# Fitting a nanobody to a T9SS sorting domain

A surface that mixes exposed methionines and aromatic rings with hydroxyls and backbone polar groups poses a chemical problem: a binder must cover the greasy parts without depriving the polar ones of hydrogen bonds. The site here belonged to a T9SS type A sorting domain-containing protein from Zobellia galactanivorans. All structures were computed, and every effect reflects a prediction model's assessment of the interface rather than a measurement.

Target sequence: MEAHPILGRDIYPNPVLDGILYLEGIDADTKNISIYSMMGYRVKSWVPDTSTKTPSIDLGQLDTGTYIMVIESNKRKIIKMIYKV

Starting nanobody: QVQLVESGGGLVQAGGSLRLSCAASGYTSGLLSMGWFRQAPGKEREGVAAMDIFRGRTLYADSVKGRFTISRDKGKNTVYLQMDSLKPEDTATYYCAAMYLSSSGDLEMHWGQGTQVTVSS

The two are predicted to dock like this:
């Protein structure tokens, strides 16, 4: 399975304007999502509620900056760059 | 695989300045960010500064904000750390680091060999 560093249309809005990020189209068997700072520190980790069509996450506690999100399922690992304003 | 080569370390008196550089070479298409860590003897390695390769946003440790500046050459995979108003507590081995997406899709941290910065009082 290939990880994809390119920003996806399934994660929005990006840039994150109001702290809420929506996760459309992630695998139903997603087992973990992690967010890393540009220094590689993991700043957030959780298991998404995939019973909804578009789970969301509140990133309001994160400072303005660039982050790297890793979405892991049994099938694949997806990597997205997240820009928080 | 990416190679990171840093230079610019040395001995400097407190209040002085140094500029570190780090060049990334080899297979560089997976680079996401570059930056600097440091480690003093008996201490854990700590992040100092980082820059996102695409938009150029920066991140600094609180202990260096206002004194250190990370920058890059456009068109090259080289980052610099300008270190001003140096203090004895900045003495450490400084490592260039990159967050890197490997060809197999793994997110990895890659490290240079390190360069010594010694600040005398």
């Amino acid at each position: 399975m290939e990880a994809h560093p390119i920003l996806g249309r399934d994660i929005y809005p990006n840039p994150v304007l109001d702290g809420i990020l929506y996760l459309e189209g992630i695998d139903a068997d997603t087992k973990n999502i992690s967010i890393y700072s540009m220094m590689g520190y993991r700043v957030k980790s959780w298991v998404p509620d995939t019973s909804t069509k578009t789970p969301s996450i509140d990133l309001g506690q994160l400072d303005t900056g660039t982050y790297i999100m890793v979405i892991e399922s049994n099938k694949r690992k997806i990597i997205k760059m997240i820009y928080k304003v | 695989q990416v190679q990171l080569v840093e230079s610019g370390g040395g001995l400097v008196q407190a209040g002085g300045s140094l500029r570190l550089s780090c060049a990334a070479s080899g297979y560089t298409s997976g680079l996401l960010s570059m930056g600097w860590f440091r480690q003093a003897p008996g201490k854990e390695r700590e992040g100092v500064a980082a820059m996102d390769i695409f938009r150029g946003r920066t991140l600094y440790a609180d202990s260096v904000k206002g004194r250190f500046t990370i920058s890059r050459d456009k068109g090259k995979n080289t980052v610099y750390l300008q270190m001003d108003s140096l203090k004895p507590e900045d003495t450490a081995t400084y490592y260039c680091a990159a967050m890197y997406l490997s060809s197999s899709g793994d997110l990895e941290m890659h490290w240079g060999q390190g360069t010594q910065v010694t600040v005398s009082s």

Numbering is sequential along each chain, not an antibody scheme. In the starting model, the nanobody covered the target's loop from M38 to Y41 and strands carrying T66, I68, K77 and M81. Each design made one replacement in the incumbent, the best design so far, and was compared with it.

## CDR3 and CDR2 across the site

The first design changed G to A at position 105 in CDR3, where glycine had only grazed target A3, K77 and I79. Predicted binding was essentially unchanged, and glycine stayed. Alanine rested against target K77, but that small contact apparently added little.

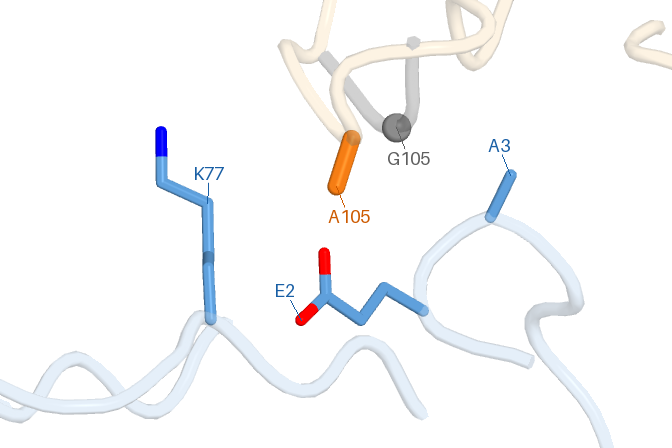
G to A at position 105 near target E2, A3 and K77, with the old side chain in gray, the new in orange and target residues in blue. Dashes in these pictures mark polar contacts in a single prediction; only those that persist from model to model count as bonds in the text.

In CDR2, D52 lay against target M38 and T66 and hydrogen-bonded to the latter. Changing D to Q at position 52 was predicted to impair binding severely. The variant could not be placed with confidence, so any explanation is tentative: glutamine is longer and uncharged, and either difference could have mattered.

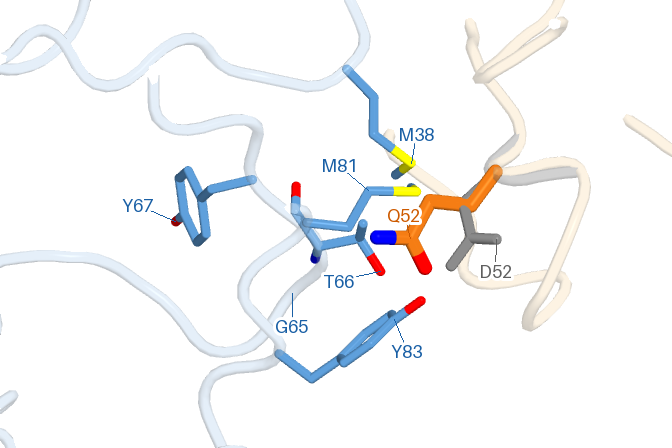
D to Q at position 52, laid onto the earlier design's pose, with target M38, T66, M81 and Y83.

Next came M to I at position 109, a CDR3 residue at the fringe of target M39 and G40. The replacement was predicted to impair binding. No reliable pose emerged, and methionine's faint contacts did not explain the loss.

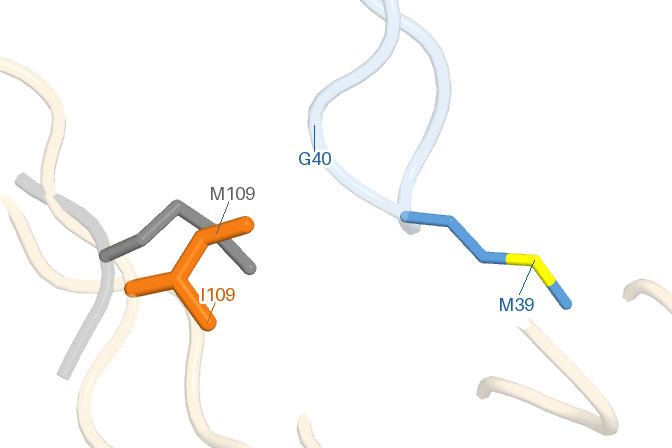
M to I at position 109 beside target M39 and G40.

R57 in CDR2 had formed a hydrogen bond to the backbone of target K84. The change from R to N at position 57 was predicted to improve binding, and this design became the incumbent. Asparagine bonded instead to target T66, also the partner of binder D52. A short amide may have suited that hydroxyl while costing less flexibility than holding a long arginine in place.

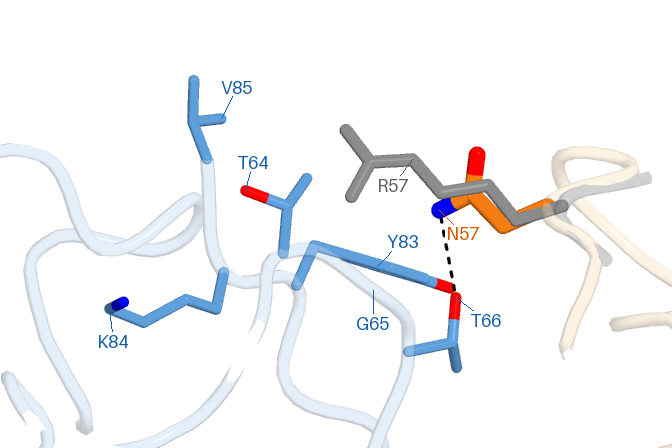
R to N at position 57 with target T64, T66, Y83 and K84.

## The patch around target M38 and I68

The replacement of L with Q at position 32 altered a CDR1 side chain that had nestled against target I68 and M81. Predicted binding suffered greatly. Glutamine retained the contact with M81 but not I68, suggesting that a polar amide was a poor substitute for leucine on this hydrophobic pair.

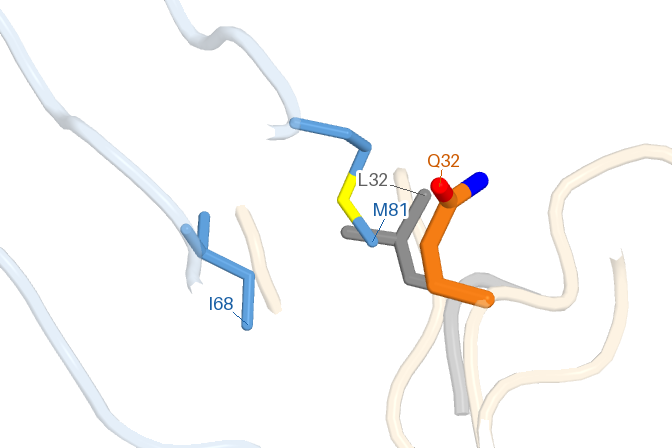
L to Q at position 32 beside target I68 and M81.

Its neighbor S33 touched target M38 and hydrogen-bonded to that residue's backbone. Changing S to L at position 33 was predicted to impair binding. Leucine still met M38 but lacked the bond. Binder L59 gained contact with M38, while binder L32 and L107 both lost target I68, so the added bulk probably shifted the surrounding fit.

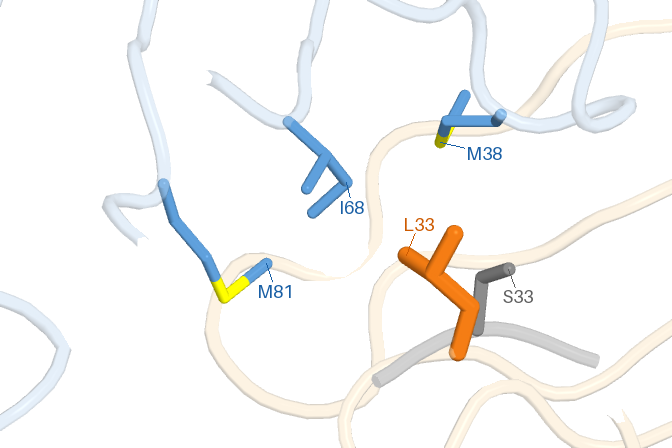
S to L at position 33 with target M38, I68 and M81.

In CDR3, M99 spanned target M38 and I68. With M to S at position 99, the model predicted a large impairment of binding. Serine scarcely reached either residue, and binder S33 lost its bond to the target backbone. Removing the long nonpolar chain likely left a gap in the interface.

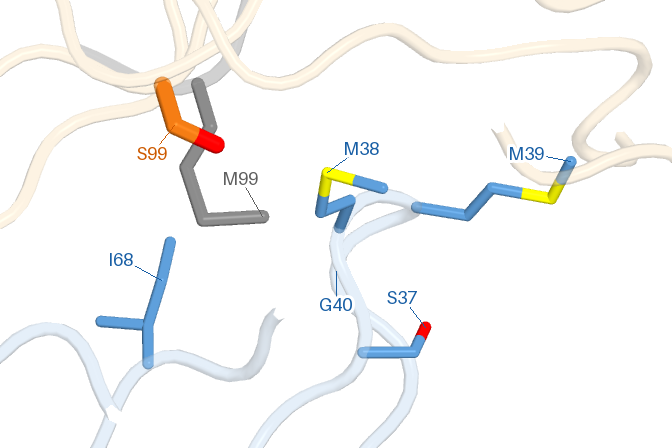
M to S at position 99 near target M38, M39, G40 and I68.

## The edge beside target K77

Another design changed G to S at position 105, where the incumbent's glycine brushed target K77 and I79. This made no appreciable difference to predicted binding and was not kept. Serine only skimmed target A3 and K77. As with alanine, a small side chain seemed to be tolerated without contributing much.

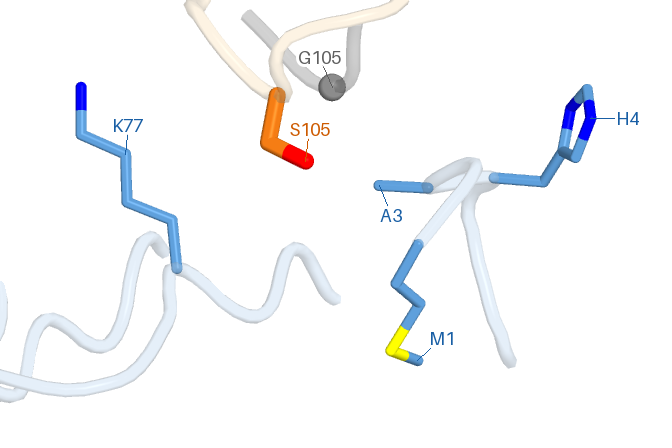
G to S at position 105 near target M1, A3, H4 and K77.

## The target's methionine loop and adjoining strands

A50 in CDR2 pressed its methyl group against target M38 and M39. Going from A to G at position 50 was predicted to impair binding. Glycine made only glancing contact with the two methionines, which implied that even one methyl group had filled useful space.

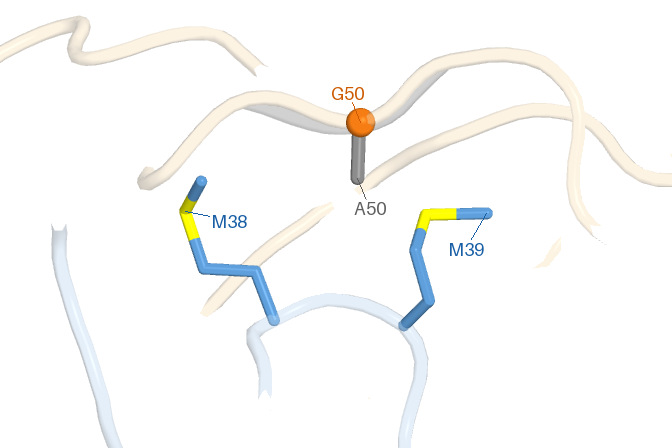
A to G at position 50 beside target M38 and M39.

The next replacement was M to V at position 99, where methionine contacted target M38 and I68. Predicted binding held about level, and the incumbent kept methionine. Valine leaned on I68, while binder framework residue F37 gained contact with target Y41. Set beside serine, this suggested that a shorter side chain could serve if it was hydrophobic.

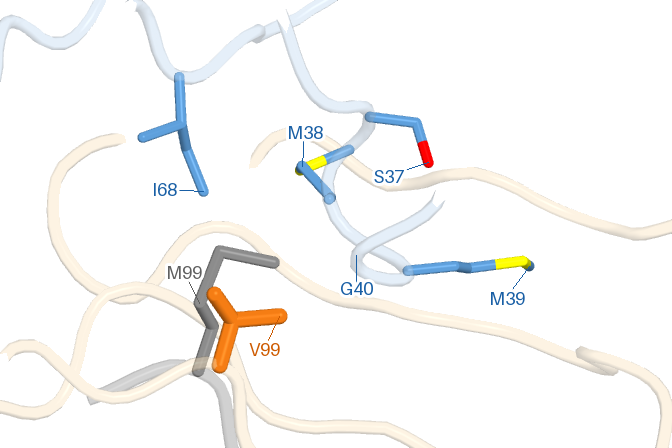
M to V at position 99 with target M38, M39, G40 and I68.

D52 now sat against target T66, still sharing a hydrogen bond with it. A steep loss of binding was predicted for D to L at position 52. The model found no dependable placement for the variant. Leucine resembles aspartate in shape but offers neither charge nor a side-chain hydrogen bond, a plausible cause of the loss.

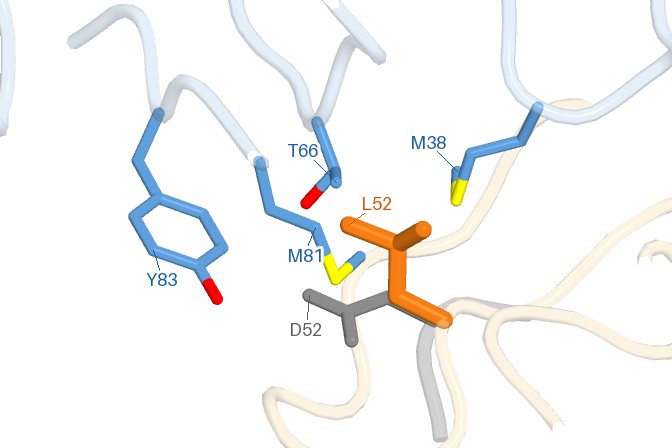
D to L at position 52, overlaid on the earlier design's pose, near target M38, T66, M81 and Y83.

M109 still made only marginal contact with target M39 and G40. Changing M to R at position 109 was predicted to improve binding, and arginine joined N57 in the new incumbent. It hydrogen-bonded to the backbone of both target residues and lay against G40. Binder F37 also gained target Y41, and binder M99 gained target M39. Arginine's reach and hydrogen-bond donors probably engaged the loop in a way that neither methionine nor isoleucine could.

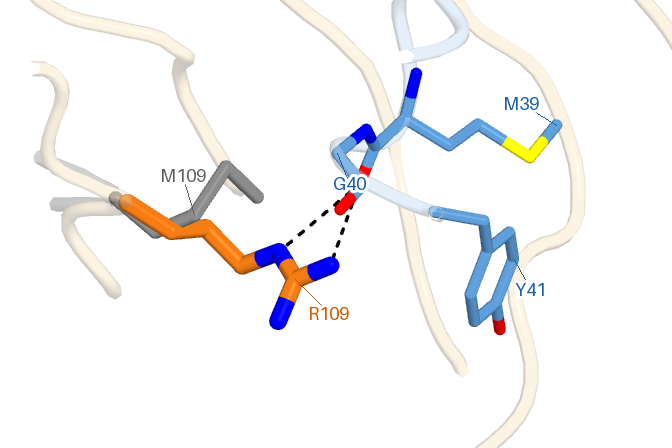
M to R at position 109 beside target M39, G40 and Y41.

## CDR2 at target T66

The change from D to N at position 52 put an amide where the carboxylate had touched and bonded to target T66. It was predicted to impair binding sharply. Asparagine stayed against T66 but made no hydrogen bond to it. Since the two side chains are nearly equal in size, the carboxylate itself appeared to matter.

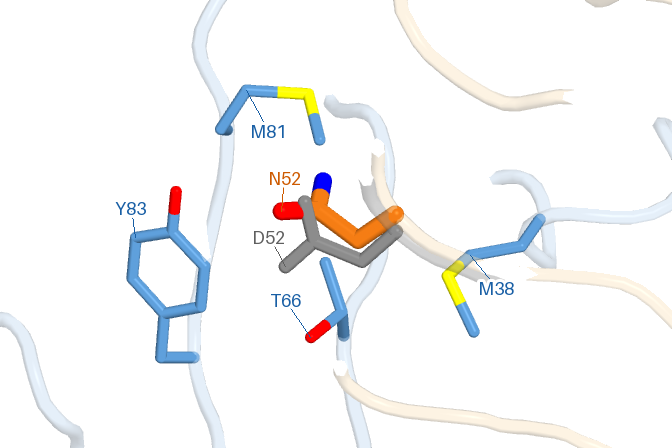
D to N at position 52 with target M38, T66, M81 and Y83.

Changing D to E at position 52 lengthened that same partner of target T66 by one carbon. Predicted binding was impaired, though less drastically than with the other replacements here. Glutamate contacted target M38, T66 and M81 without the hydrogen bond. Together, the variants suggested that both charge and short reach counted, although no salt bridge to the target explained the role of charge.

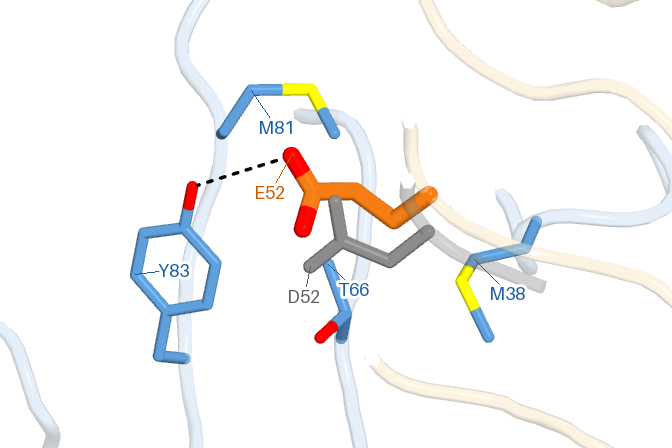
D to E at position 52 among target M38, T66, M81 and Y83.

## CDR3 and CDR1 against the target loop

In this incumbent, M99 touched target M39, G40 and I68. For M to F at position 99, the prediction was greatly impaired binding. Phenylalanine kept G40 and I68 but not M39, and binder D52 picked up target M38. Given that valine had been tolerated, the rigid ring was probably too bulky or awkwardly shaped for the space.

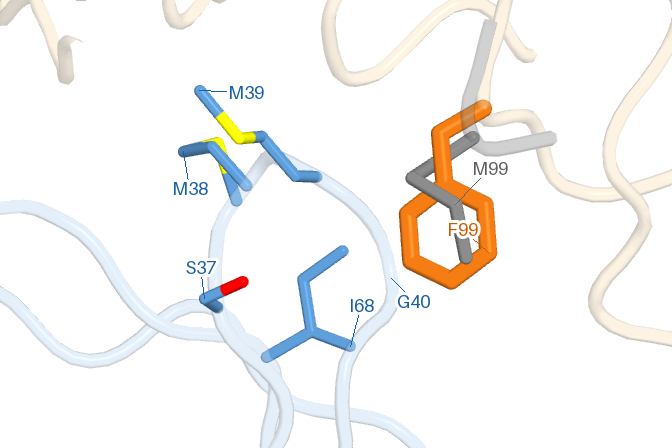
M to F at position 99 near target M38, M39, G40 and I68.

The change from S to G at position 33 removed the side chain that had touched target M38 and bonded to its backbone. Binding was predicted to weaken. Glycine hardly met M38, and although binder D52 gained that contact, binder F37 lost target Y41 and binder M99 lost target M39. Both a larger and a smaller residue had now fared worse, pointing to serine's hydroxyl as the likely asset.

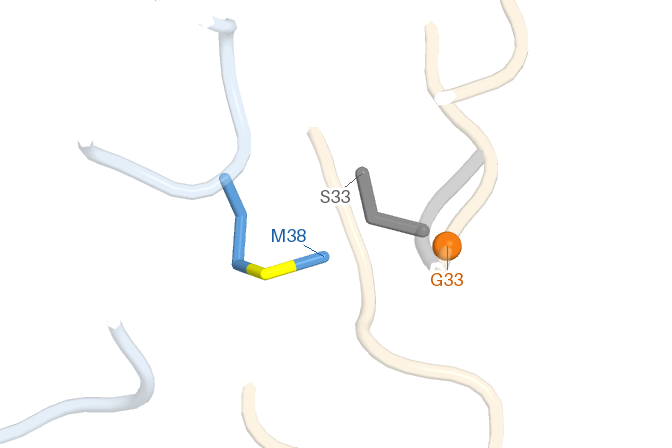
S to G at position 33 beside target M38.

## The whole interface

The best design carried R to N at position 57 and M to R at position 109. It was predicted to bind far better than the starting nanobody, with moderate confidence in the modelled interface.

Final nanobody: QVQLVESGGGLVQAGGSLRLSCAASGYTSGLLSMGWFRQAPGKEREGVAAMDIFRGNTLYADSVKGRFTISRDKGKNTVYLQMDSLKPEDTATYYCAAMYLSSSGDLERHWGQGTQVTVSS

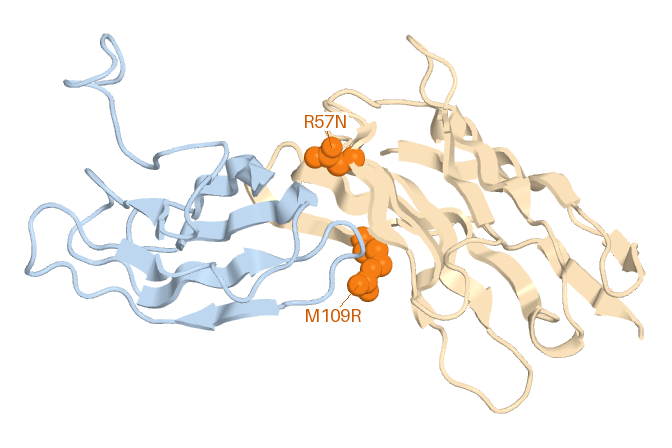
The final complex, with the target in pale blue, the binder in pale orange and the changed side chains, N57 and R109, as orange spheres.

For this target, the predictions favored closely fitted hydrophobic contacts supported by well-placed hydrogen bonds. At target T66, they preferred aspartate at binder position 52 and asparagine at 57. Along the backbone of target M38 to G40, they preferred serine's small hydroxyl at binder position 33 and arginine's long reach at 109. The nonpolar surface was best served by leucine at binder position 32, alanine at 50 and a medium-sized hydrophobic residue, methionine or valine, at 99. Position 105 accepted glycine, alanine or serine alike. Other contacts, including the salt bridge from binder D106 to target K77, persisted but were never tested by replacement.

The predictions argued against replacing binder D52, even with a close relative, and against a polar residue at 32 or 99, an aromatic ring at 99 or isoleucine at 109. They also disfavored enlarging S33, or trimming either S33 or A50 to glycine.